Biochemist: The target is a pyridoxamine 5'-phosphate oxidase family protein from Actinomycetota, possibly a single domain of it, and the binder is a nanobody.

Target sequence: MTVQTWLVDLSGDECARLLEAAVVGRLGVVIQGRPEIFPVSHVYDAESGSVAFPTGGHTKIHAALEWPWVAYEIDGLDESAETAWSVQVVGRAEEITDLELIERLSRLRAERVRWISGESVRWLRIVAVKVSGRRIQAVSPE

Starting design: QVQLQESGGGLVQAGGSLRLSCAASGNISRFFIMGWYRQAPGKEREFVAAIGDEGNTDYADSVKGRFTISRDNAKNTVYLQMNSLKPEDTAVYYCASLLDAYWGQGTQVTVSS

Folding the sequences together gives this model.
Amino acid sequence: MTVQTWLVDLSGDECARLLEAAVVGRLGVVIQGRPEIFPVSHVYDAESGSVAFPTGGHTKIHAALEWPWVAYEIDGLDESAETAWSVQVVGRAEEITDLELIERLSRLRAERVRWISGESVRWLRIVAVKVSGRRIQAVSPE
Amino acid sequence: QVQLQESGGGLVQAGGSLRLSCAASGNISRFFIMGWYRQAPGKEREFVAAIGDEGNTDYADSVKGRFTISRDNAKNTVYLQMNSLKPEDTAVYYCASLLDAYWGQGTQVTVSS
Repeated sequence: MTVQTWLVDLSGDECARLLEAAVVGRLGVVIQGRPEIFPVSHVYDAESGSVAFPTGGHTKIHAALEWPWVAYEIDGLDESAETAWSVQVVGRAEEITDLELIERLSRLRAERVRWISGESVRWLRIVAVKVSGRRIQAVSPE
Repeated sequence: QVQLQESGGGLVQAGGSLRLSCAASGNISRFFIMGWYRQAPGKEREFVAAIGDEGNTDYADSVKGRFTISRDNAKNTVYLQMNSLKPEDTAVYYCASLLDAYWGQGTQVTVSS
């Protein structure tokens, strides 16, 4: 039996909710002309609508600051509901230097990913200029 | 191929305004993020403003509140309205398709005191 699927655009609010709920995503960067992907654990900052993540200092991720235009992707699959979805954020990566913001983001991260440990001394955020998402489902949206 | 062509630069007194335009030719449906960088003599190229294909914007702190980026997708054109210009805004301004790393040739803006 062939099952028909529908591709539905996600609203900005749905994308924000999914970004807030997720804890791990894929950061796409260009380093010296080469595409690279890094898994990171992120925090969604609802006040600014930004994706933020600690970098552990002098990693390859900081190379993105020289050409800071990046993409960040999350996705999920729900077999019982026969749905799959993805959200992408595109924008400019910048280092967070505001200590009060870093403290707030660190608290949010600790509430959501307590079992992931490590010292996080530097934080980046993505200042988004495009947020988009899609859902694929077997059941007609209307 | 895509080509980006800037226009609207020139000499202006401090406090004045200029409007830069960037016309894109070719298939630009892939230009999700367009923007402006600038380069003053002896300095590295620095970010000025960016705009997504649905209108979200981002600005460097040094220009926020004075510069406005906009786009007209039907005309394949991006604009930079520059108000309250200062001598430190003097630079060559480059239009760019930021994810594809395509650059225009630049237009000179000179702000005299």

How does the nanobody sit?

Structural biologist: The structures and effects on binding all come from computation, not experiment. Numbering runs sequentially along each chain, without an antibody scheme.

The nanobody covers several target strands and an adjoining loop. Its Ile33, Phe47, Ala50 and Leu98 surround target Trp69, to which its Tyr37 makes a hydrogen bond. Binder Tyr37, Leu98 and Trp103 meet target Trp67, while binder Ile33 and Leu99 rest against target Val90. In CDR2, Asp53 forms a salt bridge with target Lys130, and Asp58 with target Arg92. Each design alters the template, meaning the best binder so far.

Biochemist: What does Asp53Glu do?

Structural biologist: It is predicted to diminish binding sharply. Asp53 pairs with target Lys130, but with glutamate the nanobody has no reliable placement. Since the charge is unchanged, the extra methylene may be a poor fit here.

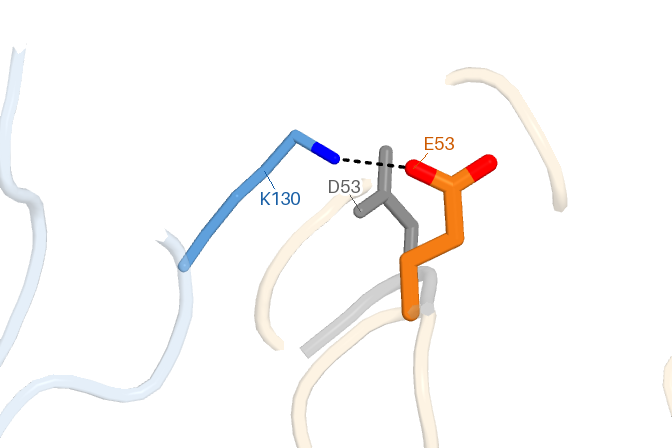
Asp53Glu beside target Lys130, with the old side chain gray, the new one orange and the target blue. Throughout, dashed lines are the polar contacts of just the one model drawn; some don't hold up in repeat predictions, and the text doesn't count them.

Biochemist: And Asn56Val?

Structural biologist: Predicted binding is about the same, so the template stays. Both side chains lie against target Val129, and making that contact more hydrophobic seems to add little.

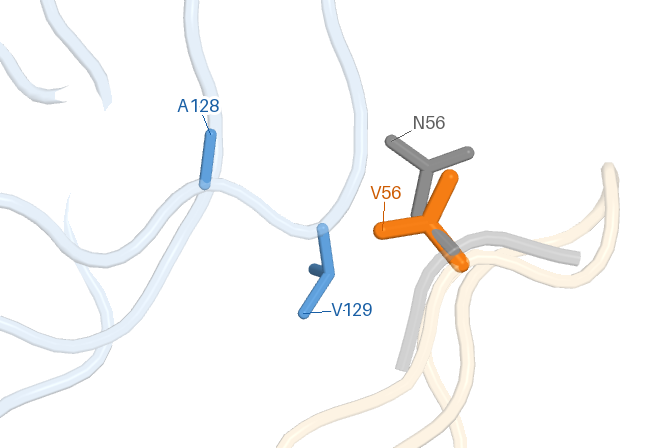
Asn56Val with target Ala128 and Val129.

Biochemist: What about Asp53Thr + Asn56Ser + Leu98Met?

Structural biologist: Together they are predicted to diminish binding greatly, and the complex is too uncertain to read new contacts from. Threonine lacks the charge that pairs with target Lys130, serine shortens the side chain beside target Val129, and methionine is more flexible than the leucine against the target tryptophans. Any of these could contribute.

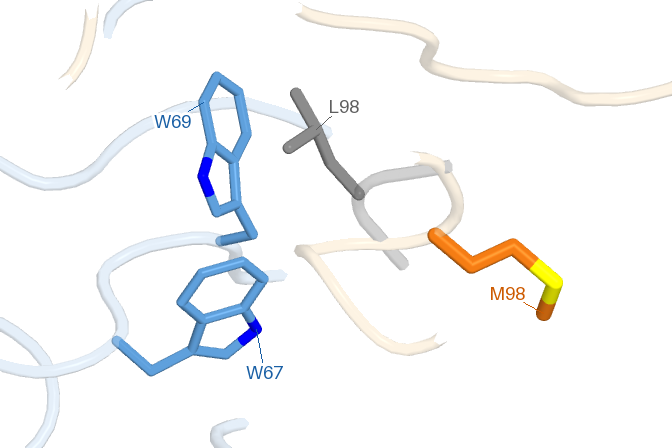
Leu98Met, laid onto the earlier design's pose, with target Trp67 and Trp69.

Biochemist: How does Ile33Leu + Glu54Asp + Asn56Gly fare?

Structural biologist: This design is predicted to boost binding and becomes the template. In CDR1, Leu33 keeps isoleucine's contacts with target Trp69, Val90 and Val129. Asp54 settles against target Lys130, where Glu54 has no lasting contact, and Gly56 only grazes target Val129. Binder Leu99 also gains contact with target Trp69. Another acid near the lysine may help, as may rearranged hydrophobic packing, but no substitution can take the credit alone.

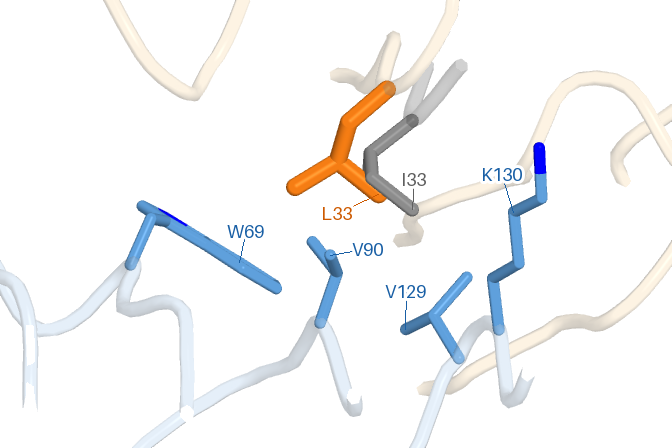
Ile33Leu among target Trp69, Val90, Val129 and Lys130.

Biochemist: What happens with Leu33Ile + Ala50Asp + Asp58Asn?

Structural biologist: That combination is predicted to diminish binding severely, leaving no dependable model of the complex. Isoleucine is accommodated in the starting design, so suspicion falls more on the others. Asp50 would put a charge where alanine touches target Trp69, and neutral Asn58 cannot keep the salt bridge to target Arg92.

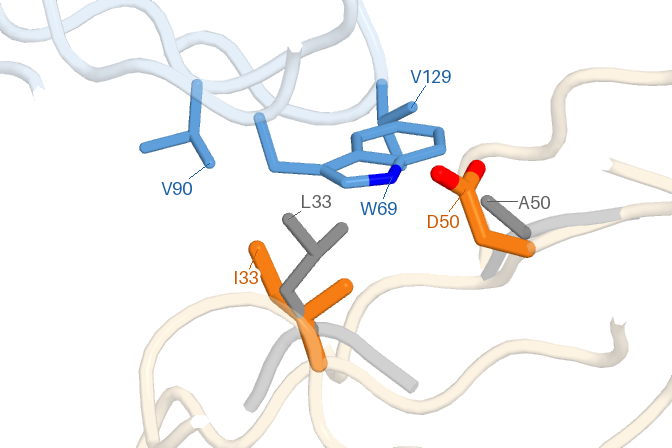
Leu33Ile + Ala50Asp, laid onto the earlier design's pose, with target Trp69, Val90 and Val129.

Biochemist: And Asp53Pro + Tyr59Thr + Leu98Ser?

Structural biologist: These are predicted to diminish binding steeply, and the nanobody's position is unresolved. Proline removes the charge facing target Lys130 and constrains CDR2, while serine gives up leucine's bulk against target Trp67 and Trp69. Tyr59 only brushes target Arg92, although its replacement cannot be ruled out as a cause.

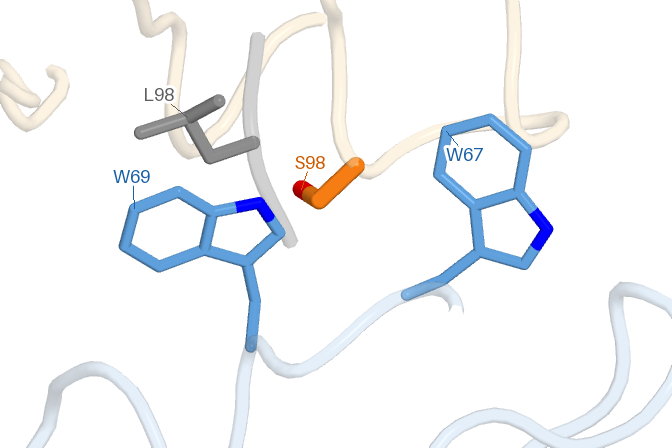
Leu98Ser with target Trp67 and Trp69.

Biochemist: What does Leu98Ile do alone?

Structural biologist: It is predicted to diminish binding, so leucine stays. Isoleucine at this CDR3 position still touches target Trp67 and Trp69, but the backbone hydrogen bond to Trp67 disappears, and binder Leu99 loses contact with target Val90. Branching closer to the backbone may shift the loop enough to spoil that bond.

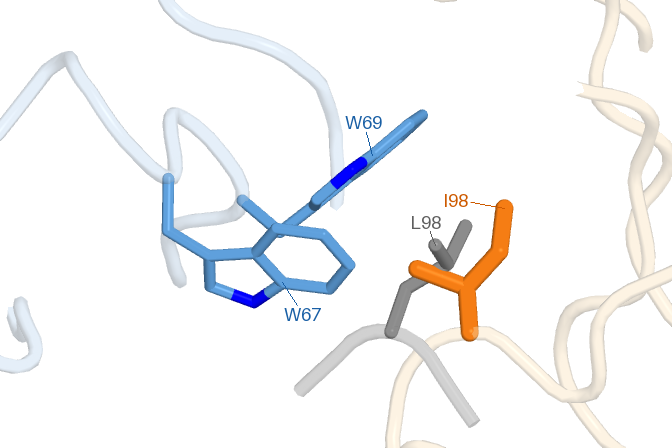
Leu98Ile with target Trp67 and Trp69.

Biochemist: How about Gly52Ser?

Structural biologist: Serine is predicted to boost binding and is carried forward. Gly52, in CDR2, hardly reaches target Val129, whereas Ser52 rests against target Lys130. A small side chain probably fills space that glycine leaves empty, and it may also steady the loop.

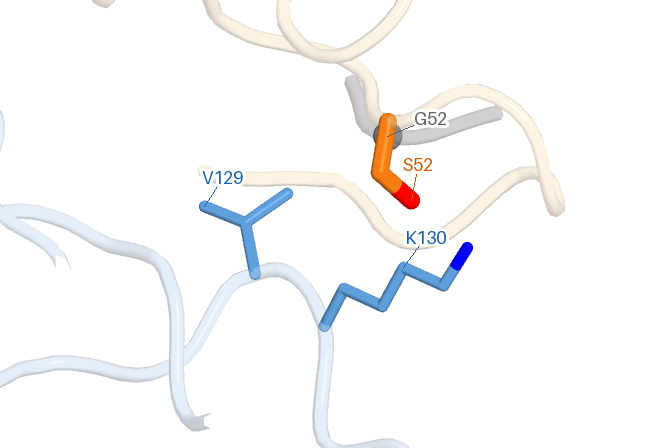
Gly52Ser beside target Val129 and Lys130.

Biochemist: What comes of Ser29Arg + Asp100Glu + Ala101Pro?

Structural biologist: Binding is predicted to remain much as it is, and the template is kept. Positions 29 and 100 make no consistent target contact before or after, and proline takes over alanine's contact with target Trp67.

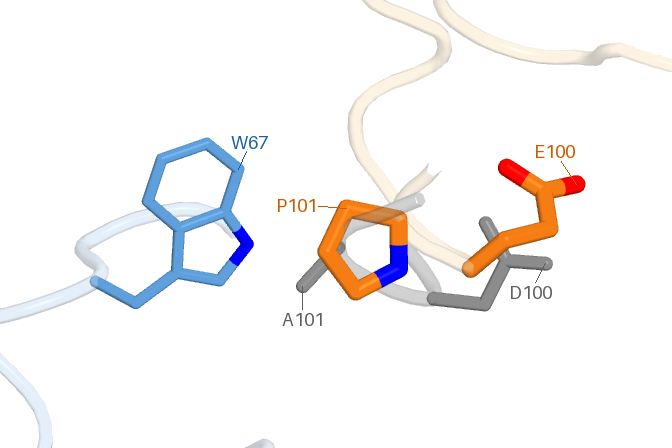
Asp100Glu + Ala101Pro with target Trp67.

Biochemist: And Ala101Pro by itself?

Structural biologist: It leaves predicted binding essentially unchanged and is not adopted. Proline again meets target Trp67 as alanine does. Binder Leu99 loses contact with target Val90 at no evident cost, which suggests that the same loss does not by itself explain Leu98Ile.

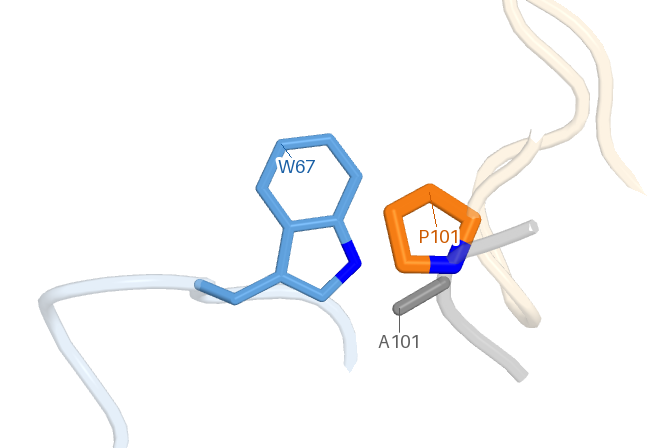
Ala101Pro beside target Trp67.

Biochemist: What about Arg30Ser + Phe32Ile + Asp100Glu?

Structural biologist: The set is predicted to boost binding, and all three enter the template. In CDR1, Phe32 touches target Val90 and Lys130, while the smaller Ile32 touches only Val90. Binder Asp53 now also nestles against that lysine, perhaps because removing the ring makes room. Positions 30 and 100 have no stable target contact in either design, so contacts cannot reveal their share of the gain.

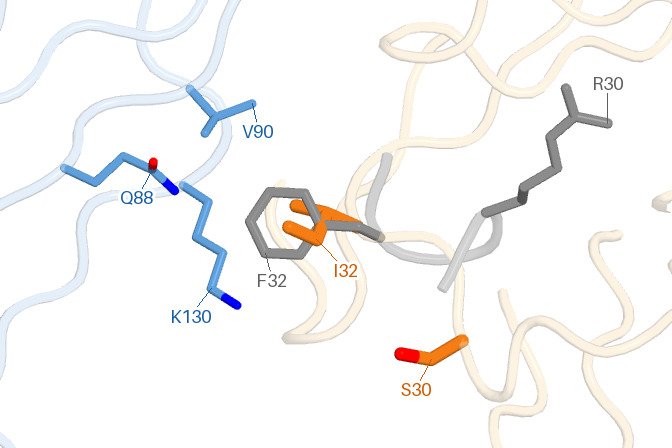
Arg30Ser + Phe32Ile with target Gln88, Val90 and Lys130.

Biochemist: What does Phe31Ile do?

Structural biologist: Predicted binding holds about level, so Phe31 stays. Neither side chain engages the target persistently, which probably explains the indifference.

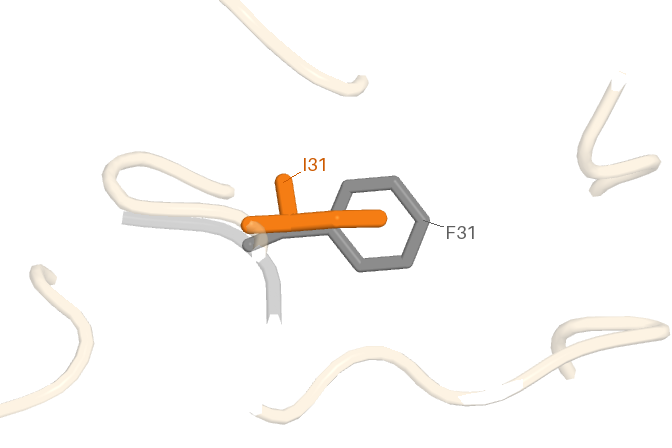
Phe31Ile, with no target residue close enough to be drawn.

Biochemist: And Leu99Phe?

Structural biologist: Phenylalanine is predicted to boost binding, giving a new template. It meets target Trp69, Val70 and Val90, as leucine does by this stage, but its broader ring may cover that hydrophobic patch more fully. The gain comes even though binder Ala101 loses contact with target Trp67 and binder Asp53 loses its close packing with target Lys130. The salt bridge remains.

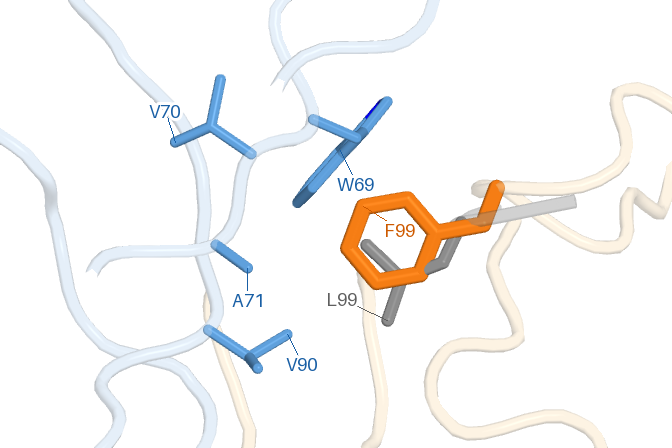
Leu99Phe with target Trp69, Val70, Ala71 and Val90.

Biochemist: How does Phe99Pro fare?

Structural biologist: It is predicted to diminish binding drastically, with no trustworthy arrangement of the two proteins. Proline probably cannot span target Trp69, Val70 and Val90 as phenylalanine does, and its restricted backbone may distort CDR3.

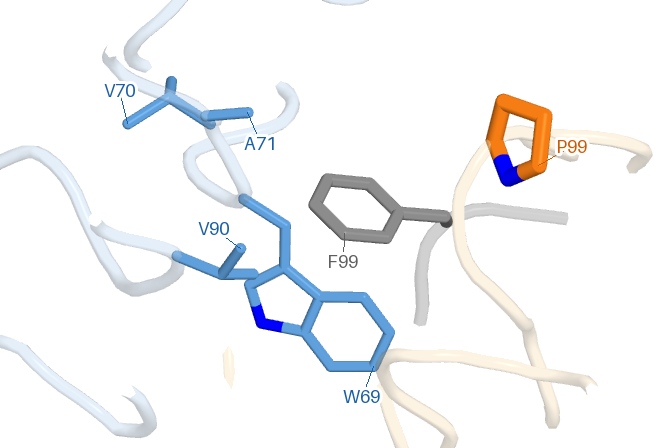
Phe99Pro with target Trp69, Val70, Ala71 and Val90.

Biochemist: What about Leu33Gly + Gly56His + Asp58Phe?

Structural biologist: This design is predicted to diminish binding greatly, so the template stands. Its new contacts cannot be assigned with confidence. Glycine removes the side chain that meets target Trp69, Val90 and Val129, histidine adds bulk near Val129, and phenylalanine cannot form the salt bridge to target Arg92. Their separate effects are unknown.

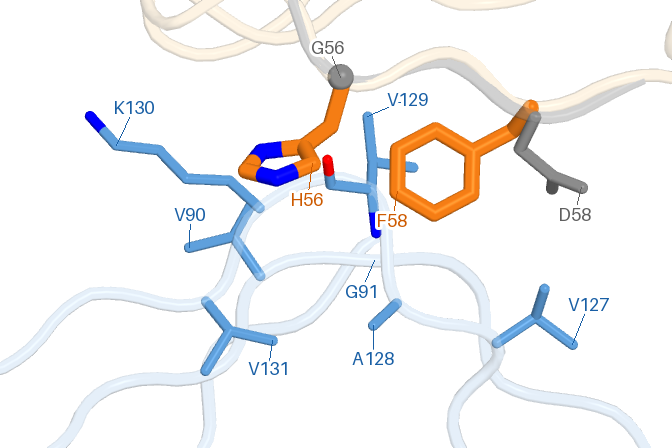
Gly56His + Asp58Phe, laid onto the earlier design's pose, with target residues including Val90, Val127, Val129 and Lys130.

Biochemist: Which design is best overall?

Structural biologist: The one carrying Arg30Ser + Phe32Ile + Ile33Leu + Gly52Ser + Glu54Asp + Asn56Gly + Leu99Phe + Asp100Glu. Together these are predicted to boost binding greatly over the start, and the interface is modelled with confidence.

Final design: QVQLQESGGGLVQAGGSLRLSCAASGNISSFILMGWYRQAPGKEREFVAAISDDGGTDYADSVKGRFTISRDNAKNTVYLQMNSLKPEDTAVYYCASLFEAYWGQGTQVTVSS

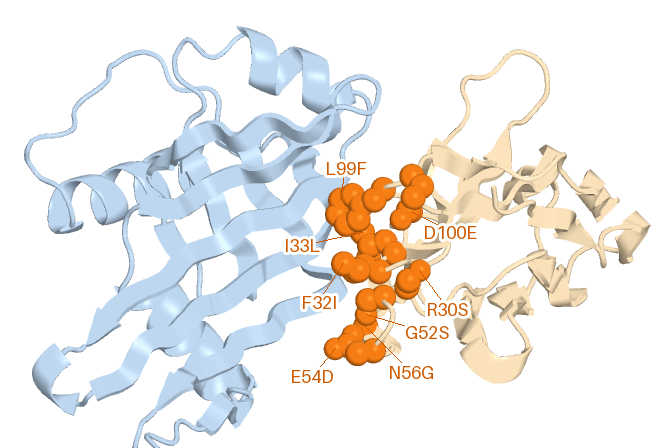
The whole final complex, with the target pale blue, the binder pale orange and the side chains that differ from the start as orange spheres.

Biochemist: So what does this target want from a binder?

Structural biologist: The predictions favor close hydrophobic cover for target Trp67, Trp69 and the nearby valines. The binder supplies it through framework Tyr37, Phe47 and Trp103, none of them varied here, along with Leu33, a small Ala50, Leu98 and Phe99. Shape matters: position 98 prefers leucine, with its backbone hydrogen bond, to isoleucine, and position 99 prefers an aromatic ring to leucine.

Beside that patch, they favor binder acids facing the target's basic residues. Asp53 pairs with target Lys130, flanked by a small Ser52 and by Asp54, and Asp58 pairs with target Arg92.

They disfavor glutamate at binder position 53 and proline at 99. Designs that neutralize Asp53 or Asp58, put a charge at 50, or strip the bulk from 33 or 98 also fare badly, though that evidence comes only from combined substitutions.